Mutating a nanobody against a streptococcal thioesterase domain protein

The target is a thioesterase domain-containing protein from Streptococcus, possibly just one domain of it. The site is a surface of strands and neighboring loops that mixes hydrophobic, polar and charged side chains.

Target sequence: MSDNHLHEIRVFENFDMVSFEKGHVIVTTEVVDKSLNYYGFAHGGYIFTLCDQISGLVSISTGFDAVTLQSSINYLKSGKLGDTLLIDGRCVHDGRTTKVVDVTVTNQLKQEVAKATFTMFVTGKRKDD

Starting nanobody: QVQLVESGGGLVQPGGSLRLSCVDSRSISSYLYLNWYRQAPGKERELVAALIGGRRTYYADSVKGRFTISRDNAKNTVYLQMRDLKPEDTAVYYCNLEGRRPSDPSPWGQGTQVTVSS

Co-folded model of the target and the binder:
Amino acid sequence: MSDNHLHEIRVFENFDMVSFEKGHVIVTTEVVDKSLNYYGFAHGGYIFTLCDQISGLVSISTGFDAVTLQSSINYLKSGKLGDTLLIDGRCVHDGRTTKVVDVTVTNQLKQEVAKATFTMFVTGKRKDD
Amino acid sequence: QVQLVESGGGLVQPGGSLRLSCVDSRSISSYLYLNWYRQAPGKERELVAALIGGRRTYYADSVKGRFTISRDNAKNTVYLQMRDLKPEDTAVYYCNLEGRRPSDPSPWGQGTQVTVSS
Repeated sequence: MSDNHLHEIRVFENFDMVSFEKGHVIVTTEVVDKSLNYYGFAHGGYIFTLCDQISGLVSISTGFDAVTLQSSINYLKSGKLGDTLLIDGRCVHDGRTTKVVDVTVTNQLKQEVAKATFTMFVTGKRKDD
Repeated sequence: QVQLVESGGGLVQPGGSLRLSCVDSRSISSYLYLNWYRQAPGKERELVAALIGGRRTYYADSVKGRFTISRDNAKNTVYLQMRDLKPEDTAVYYCNLEGRRPSDPSPWGQGTQVTVSS
């Protein structure tokens, strides 16, 4: 069934939605064992996926579906097992065809774990207007 | 306009309990972090407990299992229940409530003194 040379990395199994406002979404989650890299810290891909998912939610909060066109991320501090991560996504450019979202990930001590920027490509307007 | 008021401190014997309160004139449900800090003489201010995003809690190792942070949104009050107090817990205790943006003002109150002596 599964290939043990590749292991599952799990994301968003225990999140709480803190805020969902137009252009600004805040979520918290806890780093769990299934989110760790080989060295026992939060996997870089796990952190990235948190940011990417939040960027999508920020786009939705402005009334549009969007997909990731480009991103950059800087990993500033390791996430540890049991850390509470707060992911704060803010739309900084709300364009007709693109949206730019800044994402900050902080731990429970308010130390920055990562900072990212996502350029989102608009794929359509959401249908409940 | 914003005034944080800490209360509930006092003199207590080792092993005793106190419940600290922090009242804010604004709705505490709008804050991202509800924090309790303490500062002992000659030491830096340290975070001892936090309620993050309304649900998740943090405790410093030195107080874990003895202190409990909670809130009552209807009373705009944040609590710190302290049990099994030790002389090392002697400090001025401050609450500090932080908004959802880093630039939001986060003023300090006067604090409340906790003294644990045998």

The target's strands supply Ile26, Leu86, several threonines and the charged Asp16, Asp88 and Arg90, while one loop supplies Asn107 through Lys110. Both chains are numbered sequentially, without an antibody numbering scheme.

All structures and changes in binding here are computed predictions, not measurements. Each variant is compared with the parent sequence, the best design so far, and mutations are always in the binder.

1. Problem: Binder Leu32 in CDR1 rests on target Leu86. Binder Arg56 in CDR2 forms a salt bridge with target Asp16, hydrogen-bonds to Thr28 and the Asn14 backbone, and lies against Thr28, Thr29 and Thr84. What does Leu32Ile+Arg56Gly do? Solution: It is predicted to be very harmful, and no reliable binding arrangement emerges. Losing the arginine's network is a plausible cause, but this variant cannot separate the two mutations.

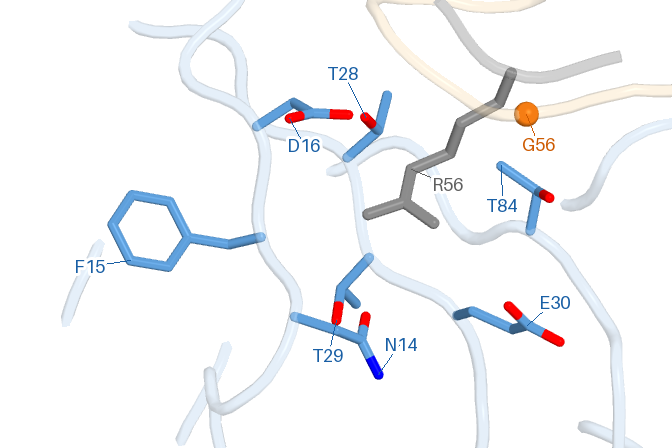
Arg56Gly near target Asn14, Asp16, Thr28 and Thr84, with the old residue in gray, the new in orange and the target's in blue. Each close-up shows one of several predicted models, with close polar atoms joined by dashes; the discussion ignores those that don't recur across predictions.

2. Problem: Binder Tyr33 in CDR1 leans against target Lys110. How does Tyr33Phe fare? Solution: It comes out behind in the prediction, with its placement on the target uncertain. Only the hydroxyl is removed, which suggests that this group matters, although the starting contact does not explain why.

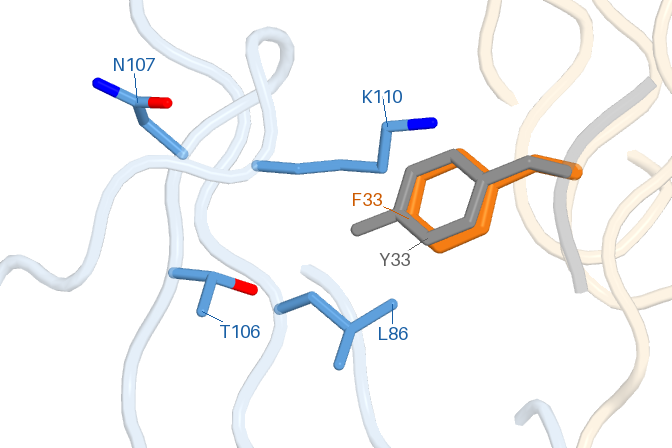
Tyr33Phe beside target Leu86, Thr106, Asn107 and Lys110.

3. Problem: Arg56Gln puts a neutral amide where the binder meets target Asn14, Asp16 and the threonine cluster. What follows? Solution: The mutation is computed to be strongly unfavorable, and the complex cannot be modelled with confidence. Glutamine can still form hydrogen bonds, so the arginine's charge and reach are probably what this site needs.

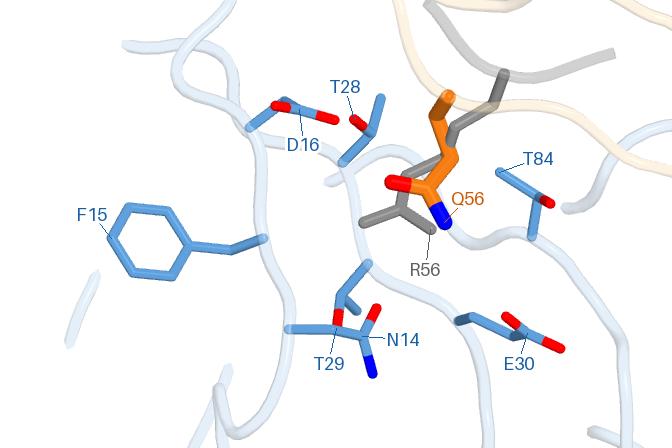
Arg56Gln among target Asn14, Asp16, Thr28, Thr29 and Thr84.

4. Problem: Binder Arg55 in CDR2 touches target Asp16 and forms a salt bridge with it. What is the effect of Arg55Tyr? Solution: The variant comes out far behind in the prediction and has no dependable docked structure. Tyrosine cannot make a salt bridge, so the acidic target residue appears to favor a second positive partner.

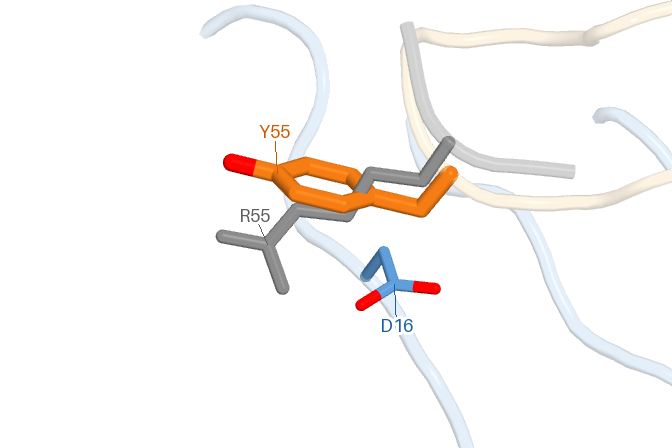
Arg55Tyr next to target Asp16.

5. Problem: Binder Glu98 in CDR3 lies against target Lys110, making a salt bridge. How does Glu98Gly compare? Solution: It is predicted to be helpful, and the variant becomes the parent sequence. Gly98 only grazes the lysine. Binder Tyr33 gains contact with target Leu86 and Gln108 and a hydrogen bond to the Asn107 backbone, while binder Tyr58 loses contact with target Leu109. Removing the side chain may let CDR1 settle closer, outweighing the lost salt bridge.

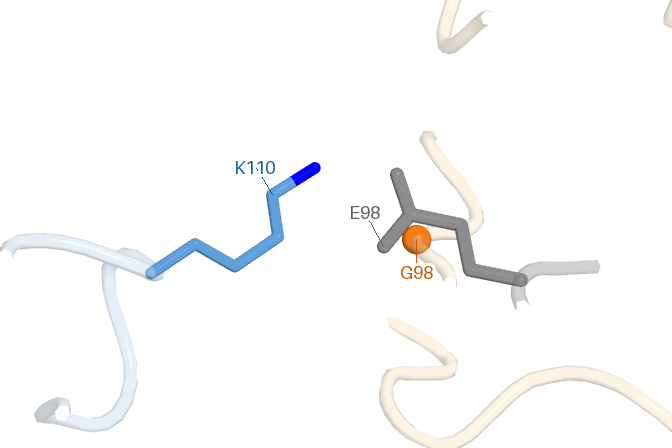
Glu98Gly next to target Lys110.

6. Problem: Binder Thr57 in CDR2 scarcely reaches target Thr84, and binder Gly98 has similarly little contact with target Lys110. What does Thr57Arg+Gly98Glu do? Solution: The pair is computed to be highly unfavorable, leaving no trustworthy model of the interface. Restoring glutamate undoes the previous gain and probably contributes, while the effect of Arg57 is not tested on its own.

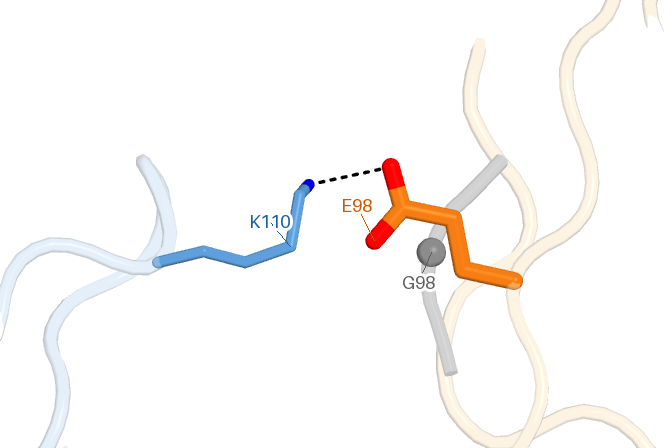
Gly98Glu next to target Lys110.

7. Problem: Binder Arg101 in CDR3 just brushes target Arg90. What happens when Arg101Asp reverses its charge? Solution: This variant comes out ahead in the prediction and is carried forward. Asp101 makes no consistent contact with the target, so no new bond explains the gain. Relief of repulsion between the two arginines is a reasonable inference.

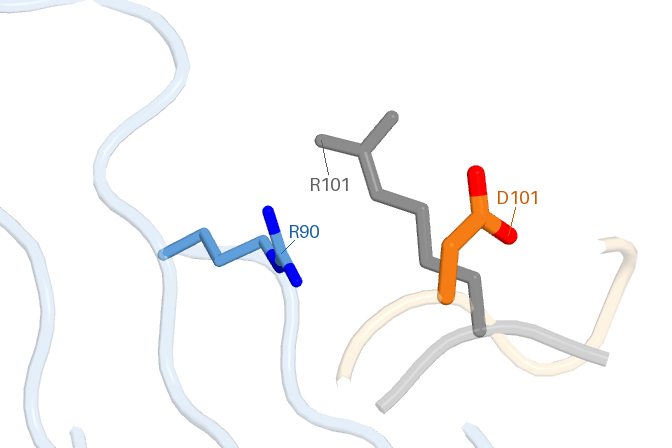
Arg101Asp near target Arg90.

8. Problem: Binder Tyr58 in CDR2 sits against target Gln108. How does Tyr58Arg fare? Solution: It is predicted to be very harmful, and the binder's position becomes uncertain. The flat ring may give the target loop a supporting surface that a flexible, charged side chain cannot provide.

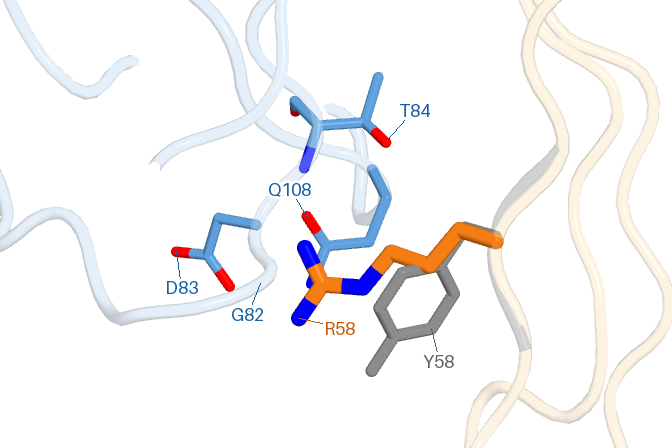
Tyr58Arg, overlaid on the parent's pose, near target Gly82, Asp83, Thr84 and Gln108.

9. Problem: Binder Tyr33 now nestles against target Leu86, Gln108 and Lys110, with hydrogen bonds to Thr106 and the Asn107 backbone. What does Tyr33Trp do? Solution: The mutation is computed to be unfavorable. Tryptophan touches target Leu86, Thr106 and Lys110, but loses the Gln108 contact and both hydrogen bonds. A larger ring apparently does not make up for a well-placed hydroxyl.

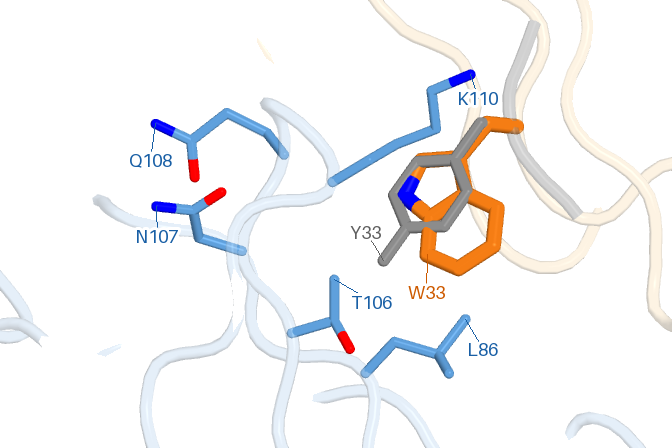
Tyr33Trp among target Leu86, Thr106, Asn107, Gln108 and Lys110.

10. Problem: Binder Tyr33 has those same contacts. Binder Arg100 in CDR3 hydrogen-bonds to target Ser19 and His24, forms a salt bridge with Glu21, and rests on His24 and Ile26. How does Tyr33His+Arg100Pro compare? Solution: In the prediction, it comes out far behind. His33 keeps only the packing against target Gln108 and Lys110, and Pro100 hardly reaches target Asp88 and Arg90, although binder Pro102 gains contact with target Glu112. Both mutated positions lose polar interactions, so either or both could be responsible.

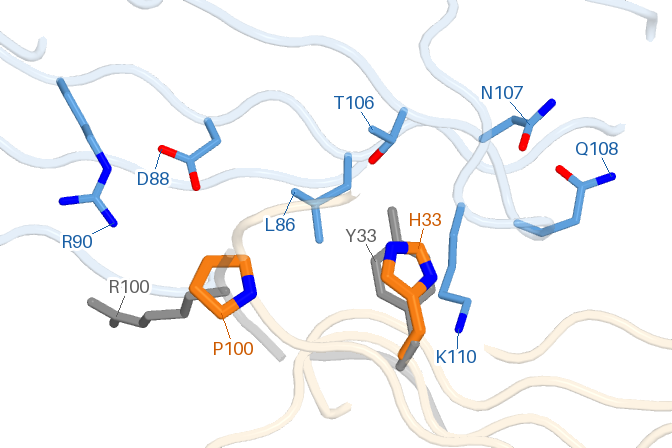
Tyr33His+Arg100Pro with target Leu86, Asp88, Arg90, Gln108 and Lys110.

11. Problem: In the binder's CDR3, Asn96 hydrogen-bonds to target Lys110, which binder Leu97 only skims. What is the effect of Asn96Asp+Leu97Asn? Solution: The pair is computed to be favorable, and both mutations enter the parent sequence. Asp96 forms a salt bridge with the lysine, while Asn97 remains at the margin. Binder Arg100 gains a salt bridge with target Asp88 and packing against Asp88 and Thr104. The new charge pairs may explain the gain, but neither mutation can be credited alone.

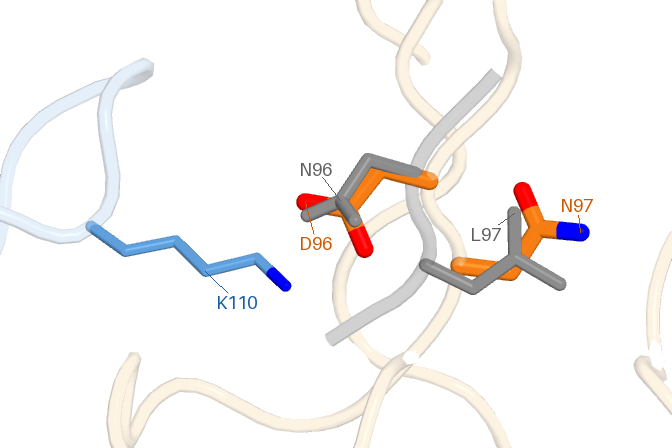
Asn96Asp+Leu97Asn beside target Lys110.

12. Problem: Binder Gly98 still has minimal contact with target Lys110. What does Gly98Glu alone do in this parent sequence? Solution: It is predicted to be strongly harmful. Glu98 hardly engages the lysine, binder Asp96 loses its salt bridge there, and binder Arg100 loses its packing and salt bridge with target Asp88. As the earlier changes here also suggest, glutamate seems to obstruct better contacts nearby.

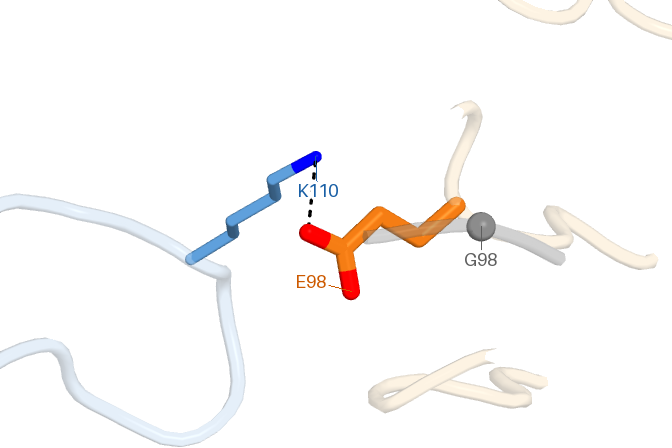
Gly98Glu shown with target Lys110.

13. Problem: Tyr33Arg replaces the binder ring that spans target Leu86 and the stretch from Thr106 to Lys110. What follows? Solution: The variant comes out far behind in the prediction, without a credible bound arrangement. Arginine lacks tyrosine's ring and hydroxyl, and its positive charge may also repel target Lys110.

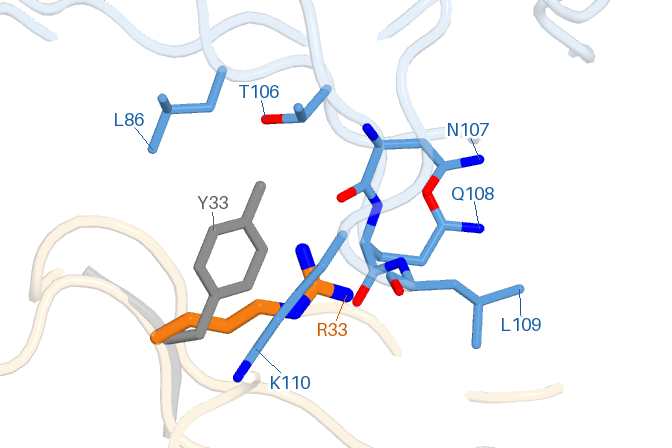
Tyr33Arg, overlaid on the parent's pose, with target Leu86 and Thr106 through Lys110.

14. Problem: Binder Tyr33 retains its packing and its hydrogen bonds to target Thr106 and Asn107. How does Tyr33Trp fare now that the binder carries Asp96 and Asn97? Solution: Here it is computed to be strongly unfavorable. Trp33 touches only target Thr106 and Lys110. Binder Asn35 loses a hydrogen bond to the target's Gln108 backbone, and binder Arg100 loses packing against target Asp88 and Thr104, though binder Arg55 gains packing against target Asp16. The bulkier ring probably shifts the wider interface.

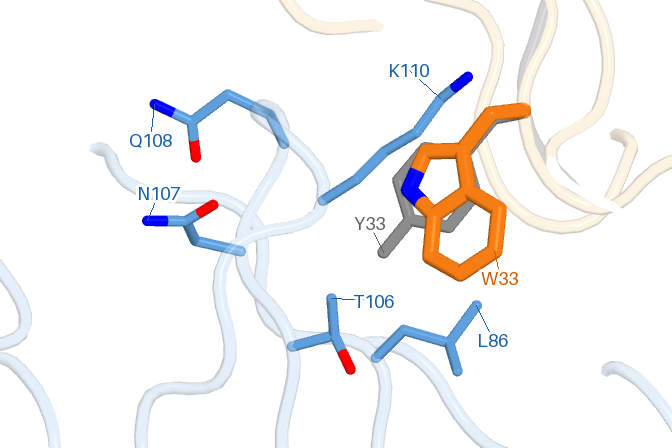
Tyr33Trp with target Leu86, Thr106, Asn107, Gln108 and Lys110.

15. Problem: Binder Leu32 rests on target Ile26 and Leu86. What does Leu32Glu do? Solution: The mutation is predicted to be very harmful. Glu32 still touches target Leu86 but loses Ile26 and sits close to the negative Asp88. The salt bridge from binder Asp96 to target Lys110 also disappears. A carboxylate likely suits neither the hydrophobic patch nor its acidic neighbor.

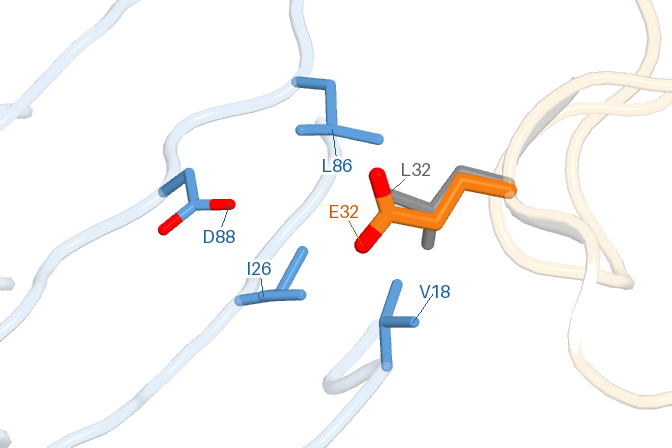
Leu32Glu near target Val18, Ile26, Leu86 and Asp88.

The best design overall is variant 11, which carries Asn96Asp+Leu97Asn+Glu98Gly+Arg101Asp. It comes out far ahead of the starting nanobody in the prediction, and its interface is modelled with confidence.

Final sequence: QVQLVESGGGLVQPGGSLRLSCVDSRSISSYLYLNWYRQAPGKERELVAALIGGRRTYYADSVKGRFTISRDNAKNTVYLQMRDLKPEDTAVYYCDNGGRDPSDPSPWGQGTQVTVSS

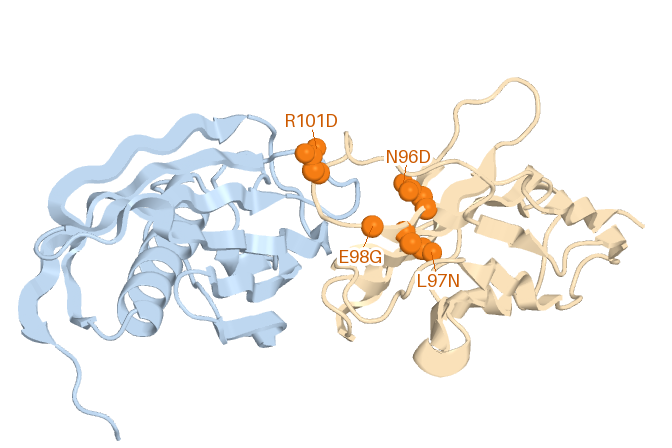
The final complex, with the target in pale blue, the binder in pale orange and the side chains that differ from the start as orange spheres.

The predictions favor a binder whose CDR1 covers the target's hydrophobic patch and reaches the adjoining loop. At position 32 they favor a nonpolar side chain, leucine, over target Ile26 and Leu86. At position 33 they favor tyrosine, which combines ring packing with hydrogen bonds to target Thr106 and Asn107. In CDR2, they favor long, positive side chains at Arg55 and Arg56 facing target Asp16, and the aromatic Tyr58 against target Gln108. Binder Asn35, Leu47 and Ile52 also contact the target, but no variant tests them.

In CDR3, the favored arrangement pairs an acid at binder position 96 with target Lys110, and binder Arg100 with target Asp88, despite the like charge of target Arg90 nearby. Both binder positions are tested only in double mutations, so these preferences are less certain. Glycine is preferred to glutamate at position 98, and aspartate to arginine at 101.

The predictions argue against replacing binder Tyr33, removing either CDR2 arginine, putting arginine at 58, or placing glutamate at 32 or 98. On this target they favor a salt bridge when it leaves room for the contacts around it.